The target is a Wzt C-terminal domain-containing protein from Verrucomicrobiae.

Target sequence: MNSIIPNLQQFQLEELGKTPMVDNPNAEISFKVDLEPSRVTKRILVGIRDESCNRGITVAVYPATGEVCDLSNGGGVIGYLSQSPVSPGSPIACDLTLYRFGANFVCSVRIQGEIFLYPAFSLEGNTRLTAFVGQEGESEDQRLSWSRLRLDVLEQPAAA

Starting nanobody binder, numbered sequentially along the chain: QVQLQESGGGLVQAGGSLRLSCAASGNILIIFAMGWYRQAPGKERELVAGIISTGSTDYADSVKGRFTISRDNAKNTVYLQMNSLKPEDTAVYYCAVVILDLNGPRPLARYWGQGTQVTVSS

Predicted complex (target, then binder):
């Protein structure tokens, strides 16, 4: 079964960066970004994935309701932000962390400081991961405002 | 506040068996992954075997069919049964866990054991 996320065609997606080749089986990948929805933004999208197999993390957030959805694994609500609605122009802090454990990536999703549990996923072999964002709303000409981008691959040192 | 207690290493003849244990204790809410990595002199640390919260397992190709990972969820303990040991299995074996960390700078935290030596003689 593919882990292709339905309805990504309706988002204006923007690639924010790519990791170097992740070839350490115990690597940590950290992707942080603040996203600023407009008054007309219905949902924002934040994710990191291996484009060769469409596997990774893809999360949508509805600013008006605080609904947080997992779009990578068949969709579905994974929780709600405790502070909603999110005011237009106010940043939504997104923090996606992946810990590689062999072929598996165990994942954390933190949105506005709140943790949402996200399913683990597997990749075949070493890969690059692409960090991306998107939005859905009535203003198709406006790019999603973002700031404070960090995309790091952290390698565990050898034991001392 | 998490501590890992490793045991079961030692010296064994080629063809023999060892069983490694690693018990995680402390302020633990959810364990997302547990497993074993190894590092031989002059080589990079590699995954030997892992088990994630869903029960899914993963093994290095070099140990498939010989090593078996298992987990006791009640005791937060992971075991590595190592059969048909070869001299190339000689390494320091490290327990690793990934847990939910509600109070840390990141929502998950990875912890490593101190390591236990496994030596396989011909």
């Amino acid at each position: 079964m593919n882990s292709i996320i339905p309805n990504l065609q309706q988002f204006q997606l923007e690639e924010l960066g790519k990791t170097p080749m992740v070839d350490n089986p115990n690597a940590e990948i950290s992707f942080k970004v603040d996203l600023e929805p407009s008054r007309v933004t219905k949902r924002i999208l934040v994710g990191i994935r291996d484009e060769s197999c469409n596997r990774g993390i893809t999360v949508a957030v509805y600013p008006a309701t605080g609904e947080v959805c997992d779009l990578s694994n068949g969709g579905g609500v994974i929780g709600y932000l405790s502070q909603s609605p999110v005011s237009p122009g106010s940043p939504i802090a997104c923090d996606l962390t992946l810990y590689r454990f062999g072929a598996n990536f165990v994942c954390s999703v933190r949105i506005q400081g709140e943790i949402f549990l996200y399913p683990a996923f597997s990749l075949e072999g070493n890969t690059r991961l692409t960090a991306f964002v998107g939005q859905e709303g009535e203003s198709e000409d406006q790019r999603l405002s973002w700031s404070r981008l960090r995309l790091d691959v952290l390698e565990q040192p050898a034991a001392a | 506040q998490v501590q890992l207690q490793e045991s079961g290493g030692g010296l064994v003849q080629a063809g023999g068996s060892l069983r490694l244990s690693c018990a995680a204790s402390g302020n633990i809410l959810i364990i997302f992954a547990m497993g074993w990595y190894r590092q031989a002199p002059g080589k990079e640390r590699e995954l030997v075997a892992g088990i994630i919260s869903t029960g899914s397992t993963d093994y290095a190709d070099s140990v498939k069919g010989r090593f078996t990972i298992s987990r006791d969820n009640a005791k937060n303990t992971v075991y590595l049964q190592m059969n048909s040991l070869k001299p190339e299995d000689t390494a320091v074996y490290y327990c690793a866990v990934v847990i939910l960390d509600l109070n840390g700078p990141r929502p998950l935290a990875r912890y490593w054991g101190q390591g236990t030596q496994v030596t396989v003689s011909s």

All structures and binding effects described here come from computation, not from experiment.

Trial 1 makes the edit R110→L in the binder's CDR3, and the variant ranks level with the starting design. The arginine hydrogen-bonds to the backbone of target N26 and R100 and rests against N26 and Y99. Leucine gives up those bonds, keeps Y99 and reaches target Q156, while binder D58 and W112 gain packing on target A103 and A159, respectively. The arginine's bonds therefore seem replaceable. The starting design remains the parent sequence, the best design so far, on which the next edit is made.

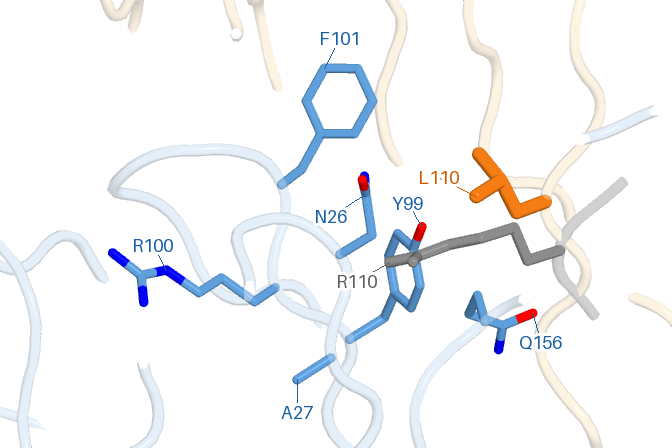
Binder edit R110→L near target N26, Y99, R100 and Q156, with the old side chain in gray, the new one in orange and target residues in blue. Here and below, any dashes link polar atoms that lie close in one sampled model; some don't hold up in repeat predictions, and the text doesn't count them.

In trial 2, L102→F, also in CDR3, ranks lower and is dropped. The leucine only grazes target R110 and I115, and with phenylalanine the binder cannot be placed reliably on the target. A rigid aromatic ring may suit this loop poorly, but there are no dependable new contacts to confirm that.

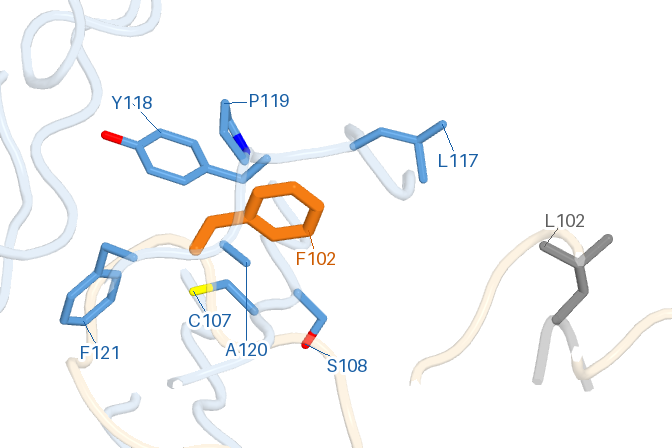
L102→F, with the variant laid onto the parent sequence's pose and target C107, S108 and L117 to F121 drawn.

Trial 3 tries R110→S, and the modelled interface improves. Like leucine, serine loses the bonds to the backbone of target N26 and R100 and keeps contact with Y99. It also hydrogen-bonds to target Q156, and nearby binder L108 gains packing against target L98. A smaller residue may let this stretch of CDR3 settle more closely on the target's strand. S110 joins the parent sequence.

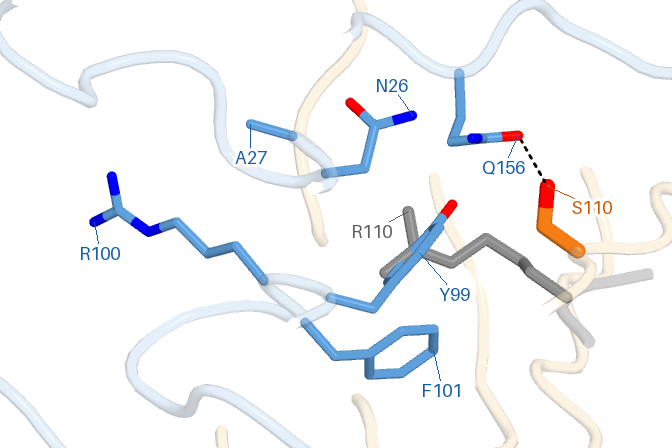
R110→S, shown with target N26, Y99, R100 and Q156.

The edit in trial 4, L102→R, is predicted to be severely damaging. In the current parent sequence the leucine lies against target I115, a natural pairing of two hydrophobic side chains. With a long, charged arginine there, no trustworthy binding arrangement emerges, so the cause cannot be traced to a particular contact. Leucine stays.

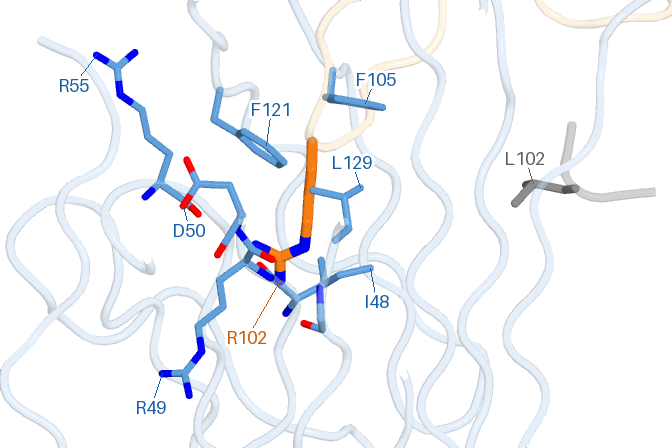
L102→R, with the variant superimposed on the parent sequence's pose and target residues including I48, R49, D50 and F121 drawn.

Trial 5 moves to CDR2 with I52→V, which ranks higher and is carried forward. Isoleucine and valine both pack against target N104 and V106, so the contacts do not explain the gain. Valine keeps the branched, hydrophobic character with one carbon fewer, and it may simply fit this surface more comfortably.

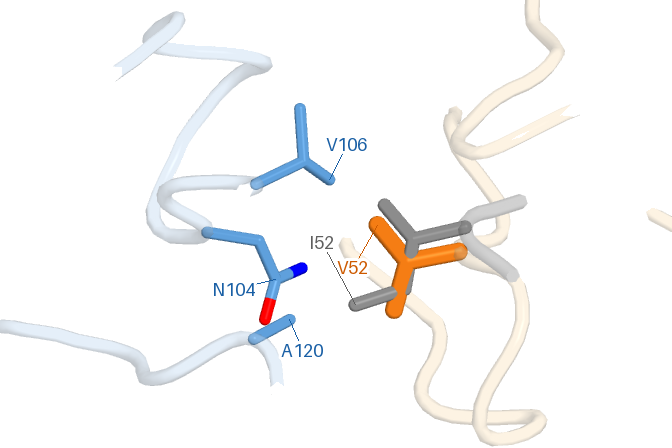
I52→V beside target N104, V106 and A120.

Trial 6 repeats L102→R, now alongside V52, and the modelled interface deteriorates sharply. Here the leucine makes only glancing contact with target R110 and I115, yet replacing it again leaves the binder's position uncertain. Losing so little packing seems an insufficient cause, and an effect on the shape of the loop is possible. The parent sequence is unchanged.

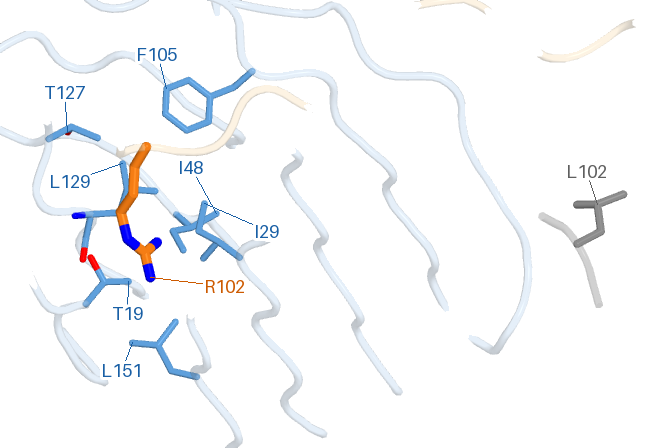
L102→R, with the variant laid onto the parent sequence's pose and target residues including I29, I48, F105 and L129 drawn.

Trial 7 pairs two CDR3 edits, R106→Y/L108→Q, and ranks far lower. In the parent sequence, binder R106 forms a salt bridge with target E28 and leans on L154, while binder L108 covers target T97, V106 and S108. The variant has no reliable placement. Tyrosine cannot supply the positive charge, and glutamine puts a polar amide where a hydrocarbon meets the strands. Either change could be responsible, and neither is kept.

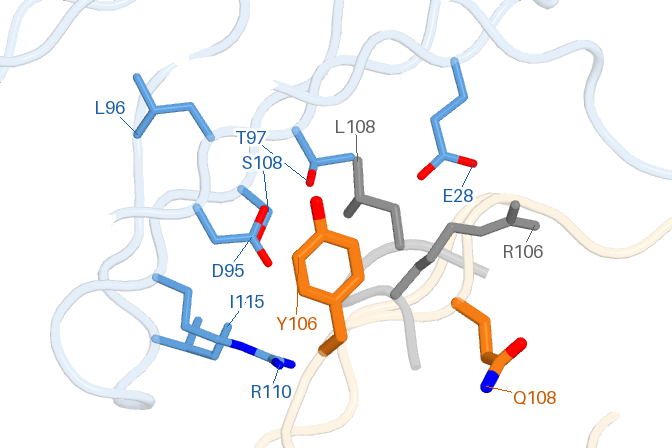
R106→Y/L108→Q, overlaid on the parent sequence's pose, with target residues including E28, T97, S108 and R110.

In trial 8, F32→L/T57→P is predicted to be advantageous. At CDR1 position 32, leucine preserves the phenylalanine's hydrophobic contact with target V106 using less bulk. In CDR2, T57 only brushes target N104, and proline has no lasting contact with the target. Binder R106 also loses its packing against target E28. A better fit at position 32 or a stiffer CDR2 could account for the gain, but the trial cannot separate them. Both edits enter the parent sequence.

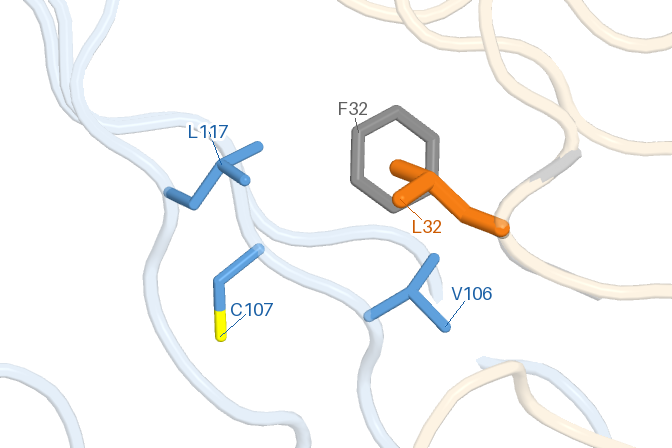
F32→L next to target V106, C107 and L117.

With S110→P in trial 9, the modelled interface improves, and the proline is retained. It still packs against target Y99 but gives up the serine's hydrogen bond to Q156. In the binder's framework, R45 loses a hydrogen bond to target N26, and Y94 loses contact with target A159. These losses cannot explain a gain, though they show that the Q156 bond is dispensable. Taken together, the variants at binder position 110 suggest a preference for a compact residue against Y99, with proline perhaps also steadying the backbone.

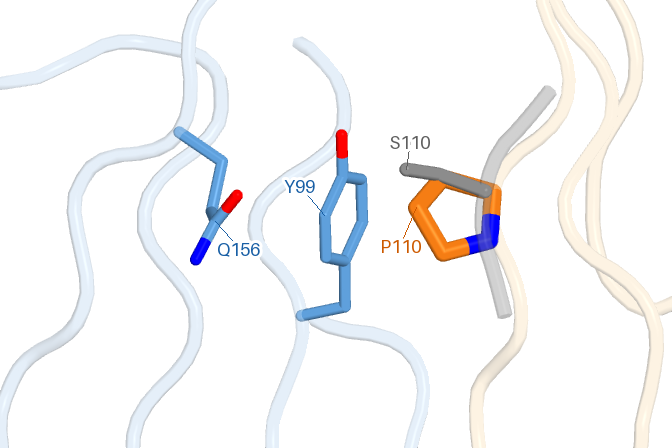
S110→P with target Y99 and Q156.

Trial 10 makes one edit in each CDR, M34→H/D58→E/P107→L, and the combination ranks lower. Position 34 scarcely reaches target F101 with either residue. E58 keeps the aspartate's hydrogen bond to the backbone of target A103, adds one to N104, and packs against G102 and A103. L107 extends the proline's contact with target S108 to R110 and I115.

Against these additions, binder Y37 loses its packing on target N26 and its bond to the G102 backbone, and binder L102 loses a backbone bond to target R110. New local contacts can thus come at a cost elsewhere. Position 34 also usually points into a nanobody's core, where histidine may fit badly. No single edit can be blamed, and all three are discarded.

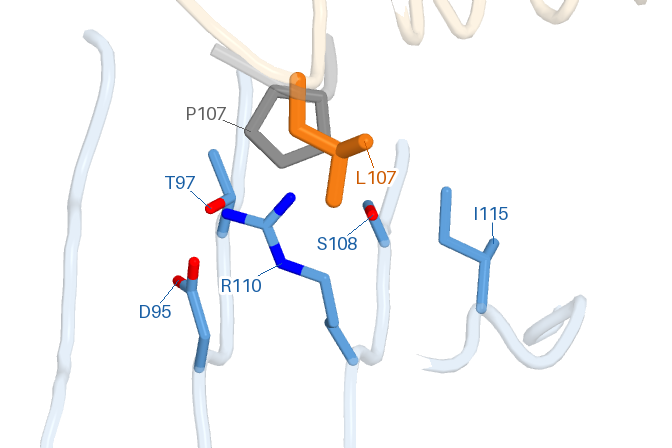
P107→L among target D95, T97, S108, R110 and I115.

Trial 11, L32→F/V98→E, is predicted to be highly damaging and is not adopted. Binder L32 touches target V106, and V98 in CDR3 sits against target Y99, F101 and V106. After the edits, the model finds no convincing way to seat the binder. Because earlier parent sequences accommodate F32, suspicion falls mainly on the glutamate, whose charge would be costly to bury in this hydrophobic patch, although it is not tested alone.

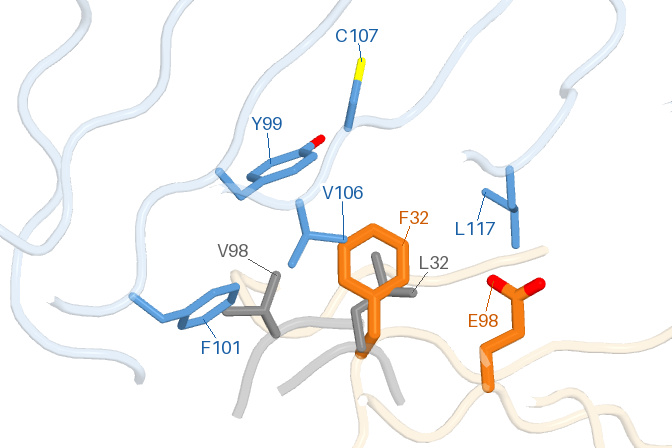
L32→F/V98→E with target Y99, F101, V106, C107 and L117.

Trial 12 returns to L102→R, which is now predicted to be tolerated, ranking about even with the parent sequence. The leucine packs against target I115 and bonds through its backbone to target R110. Arginine keeps the packing, plausibly through its hydrocarbon stem, and trades that bond for one to the I115 backbone. Since trial 6 the binder has acquired L32, P57 and P110, so some part of that changed background appears to make arginine acceptable. With no gain, L102 remains.

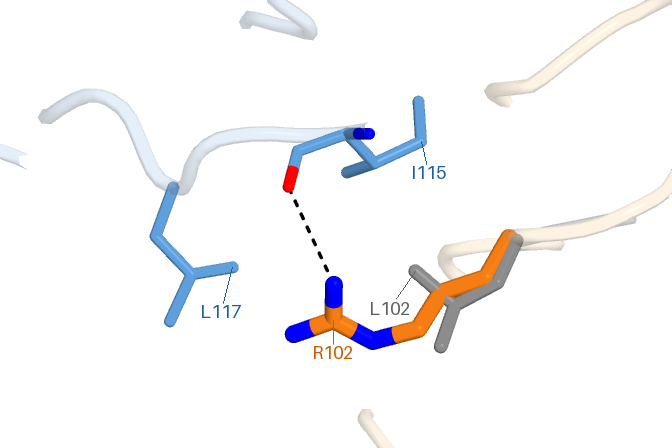
L102→R beside target I115 and L117.

In trial 13, the CDR3 edit P105→E leaves the ranking essentially unchanged. The proline has no persistent partner on the target, and glutamate only skims target K32, D95 and R110, forming no salt bridge in this patch of mixed charge. Binder L102 also loses its backbone bond to target R110. The edit is not carried forward.

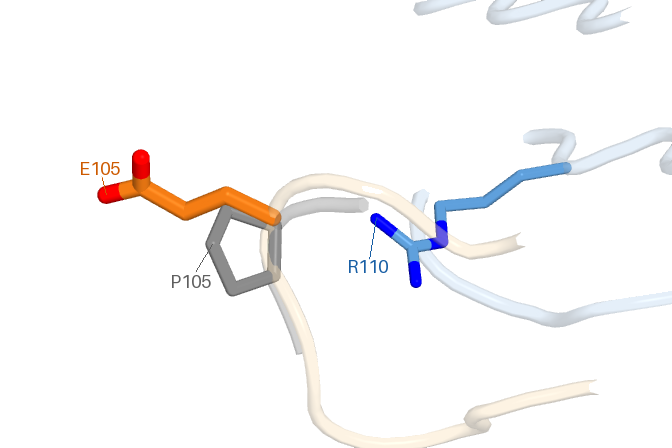
P105→E shown with target R110.

Trial 14 combines D58→N/V98→L/G104→R, and the modelled interface deteriorates greatly. Asparagine loses the aspartate's hydrogen bond to the backbone of target A103 and hardly meets A103 or N104. L98, although larger than valine, keeps only target Y99 and V106 and loses F101. In CDR3, R104 makes the same backbone bond to target R110 as the glycine does. Binder L102 loses its own bond to that residue, and binder P107 shifts from target S108 to I115. Weakened contact around target F101 and A103 is a plausible cause, but the edits are not isolated. The parent sequence stands.

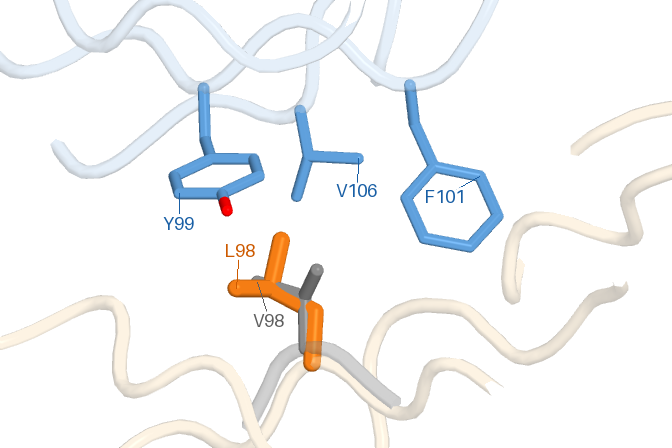
V98→L against target Y99, F101 and V106.

Trial 15 introduces L102→R/G104→S/P105→E in CDR3, and the variant ranks higher, becoming the parent sequence. R102 retains both the leucine's packing on target I115 and its backbone bond to target R110, and adds a hydrogen bond to the I115 backbone. S104 preserves the glycine's backbone bond to target R110. E105 forms a salt bridge with target K32 where proline has no steady partner, and binder P107 gains contact with I115.

Neither R102 nor E105 is predicted to help alone, and each alone costs the backbone bond from position 102. The edits may therefore cooperate, perhaps with serine restricting a loop that glycine leaves flexible. S104 is never tried by itself, so its share is unknown.

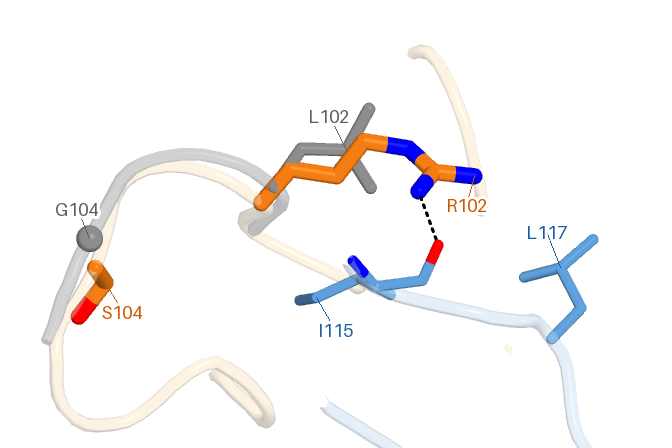
L102→R/G104→S with target I115 and L117.

The best design overall is the one from trial 15. It carries F32→L/I52→V/T57→P/L102→R/G104→S/P105→E/R110→P, ranks far higher than the start, and has a confidently predicted interface.

Final sequence: QVQLQESGGGLVQAGGSLRLSCAASGNILIILAMGWYRQAPGKERELVAGIVSTGSPDYADSVKGRFTISRDNAKNTVYLQMNSLKPEDTAVYYCAVVILDRNSERPLAPYWGQGTQVTVSS

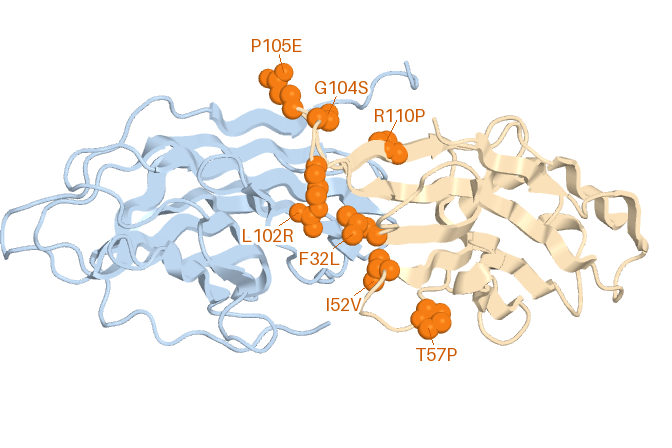
The whole final complex, with the target in pale blue, the binder in pale orange and side chains that differ from the start as orange spheres.

Against this target, the predictions favor small to medium hydrophobic side chains over the strands bearing Y99, F101 and V106. Binder A33, A96 and V98 meet F101, V98 and P110 meet Y99, and L32 and V52 meet V106. Binder L108 spans target T97 to Y99, C107 and S108, while P107 rests on target I115.

Around that patch, the favored design places matched polar groups. Framework Y37 hydrogen-bonds to target N26 and the G102 backbone, and binder D58 to the A103 backbone. In CDR3, a positive R106 faces target E28 and a negative E105 faces target K32. The backbone at binder positions 102 and 104 holds target R110, with R102, S104 and E105 favored as a set.

The predictions argue against phenylalanine at binder position 102, and against arginine there unless the rest of the sequence supports it. With less certainty, because the edits come in groups, they also disfavor charge or extra bulk at binder position 98, replacing D58, and giving up the charge of R106 together with the hydrophobic side chain of L108.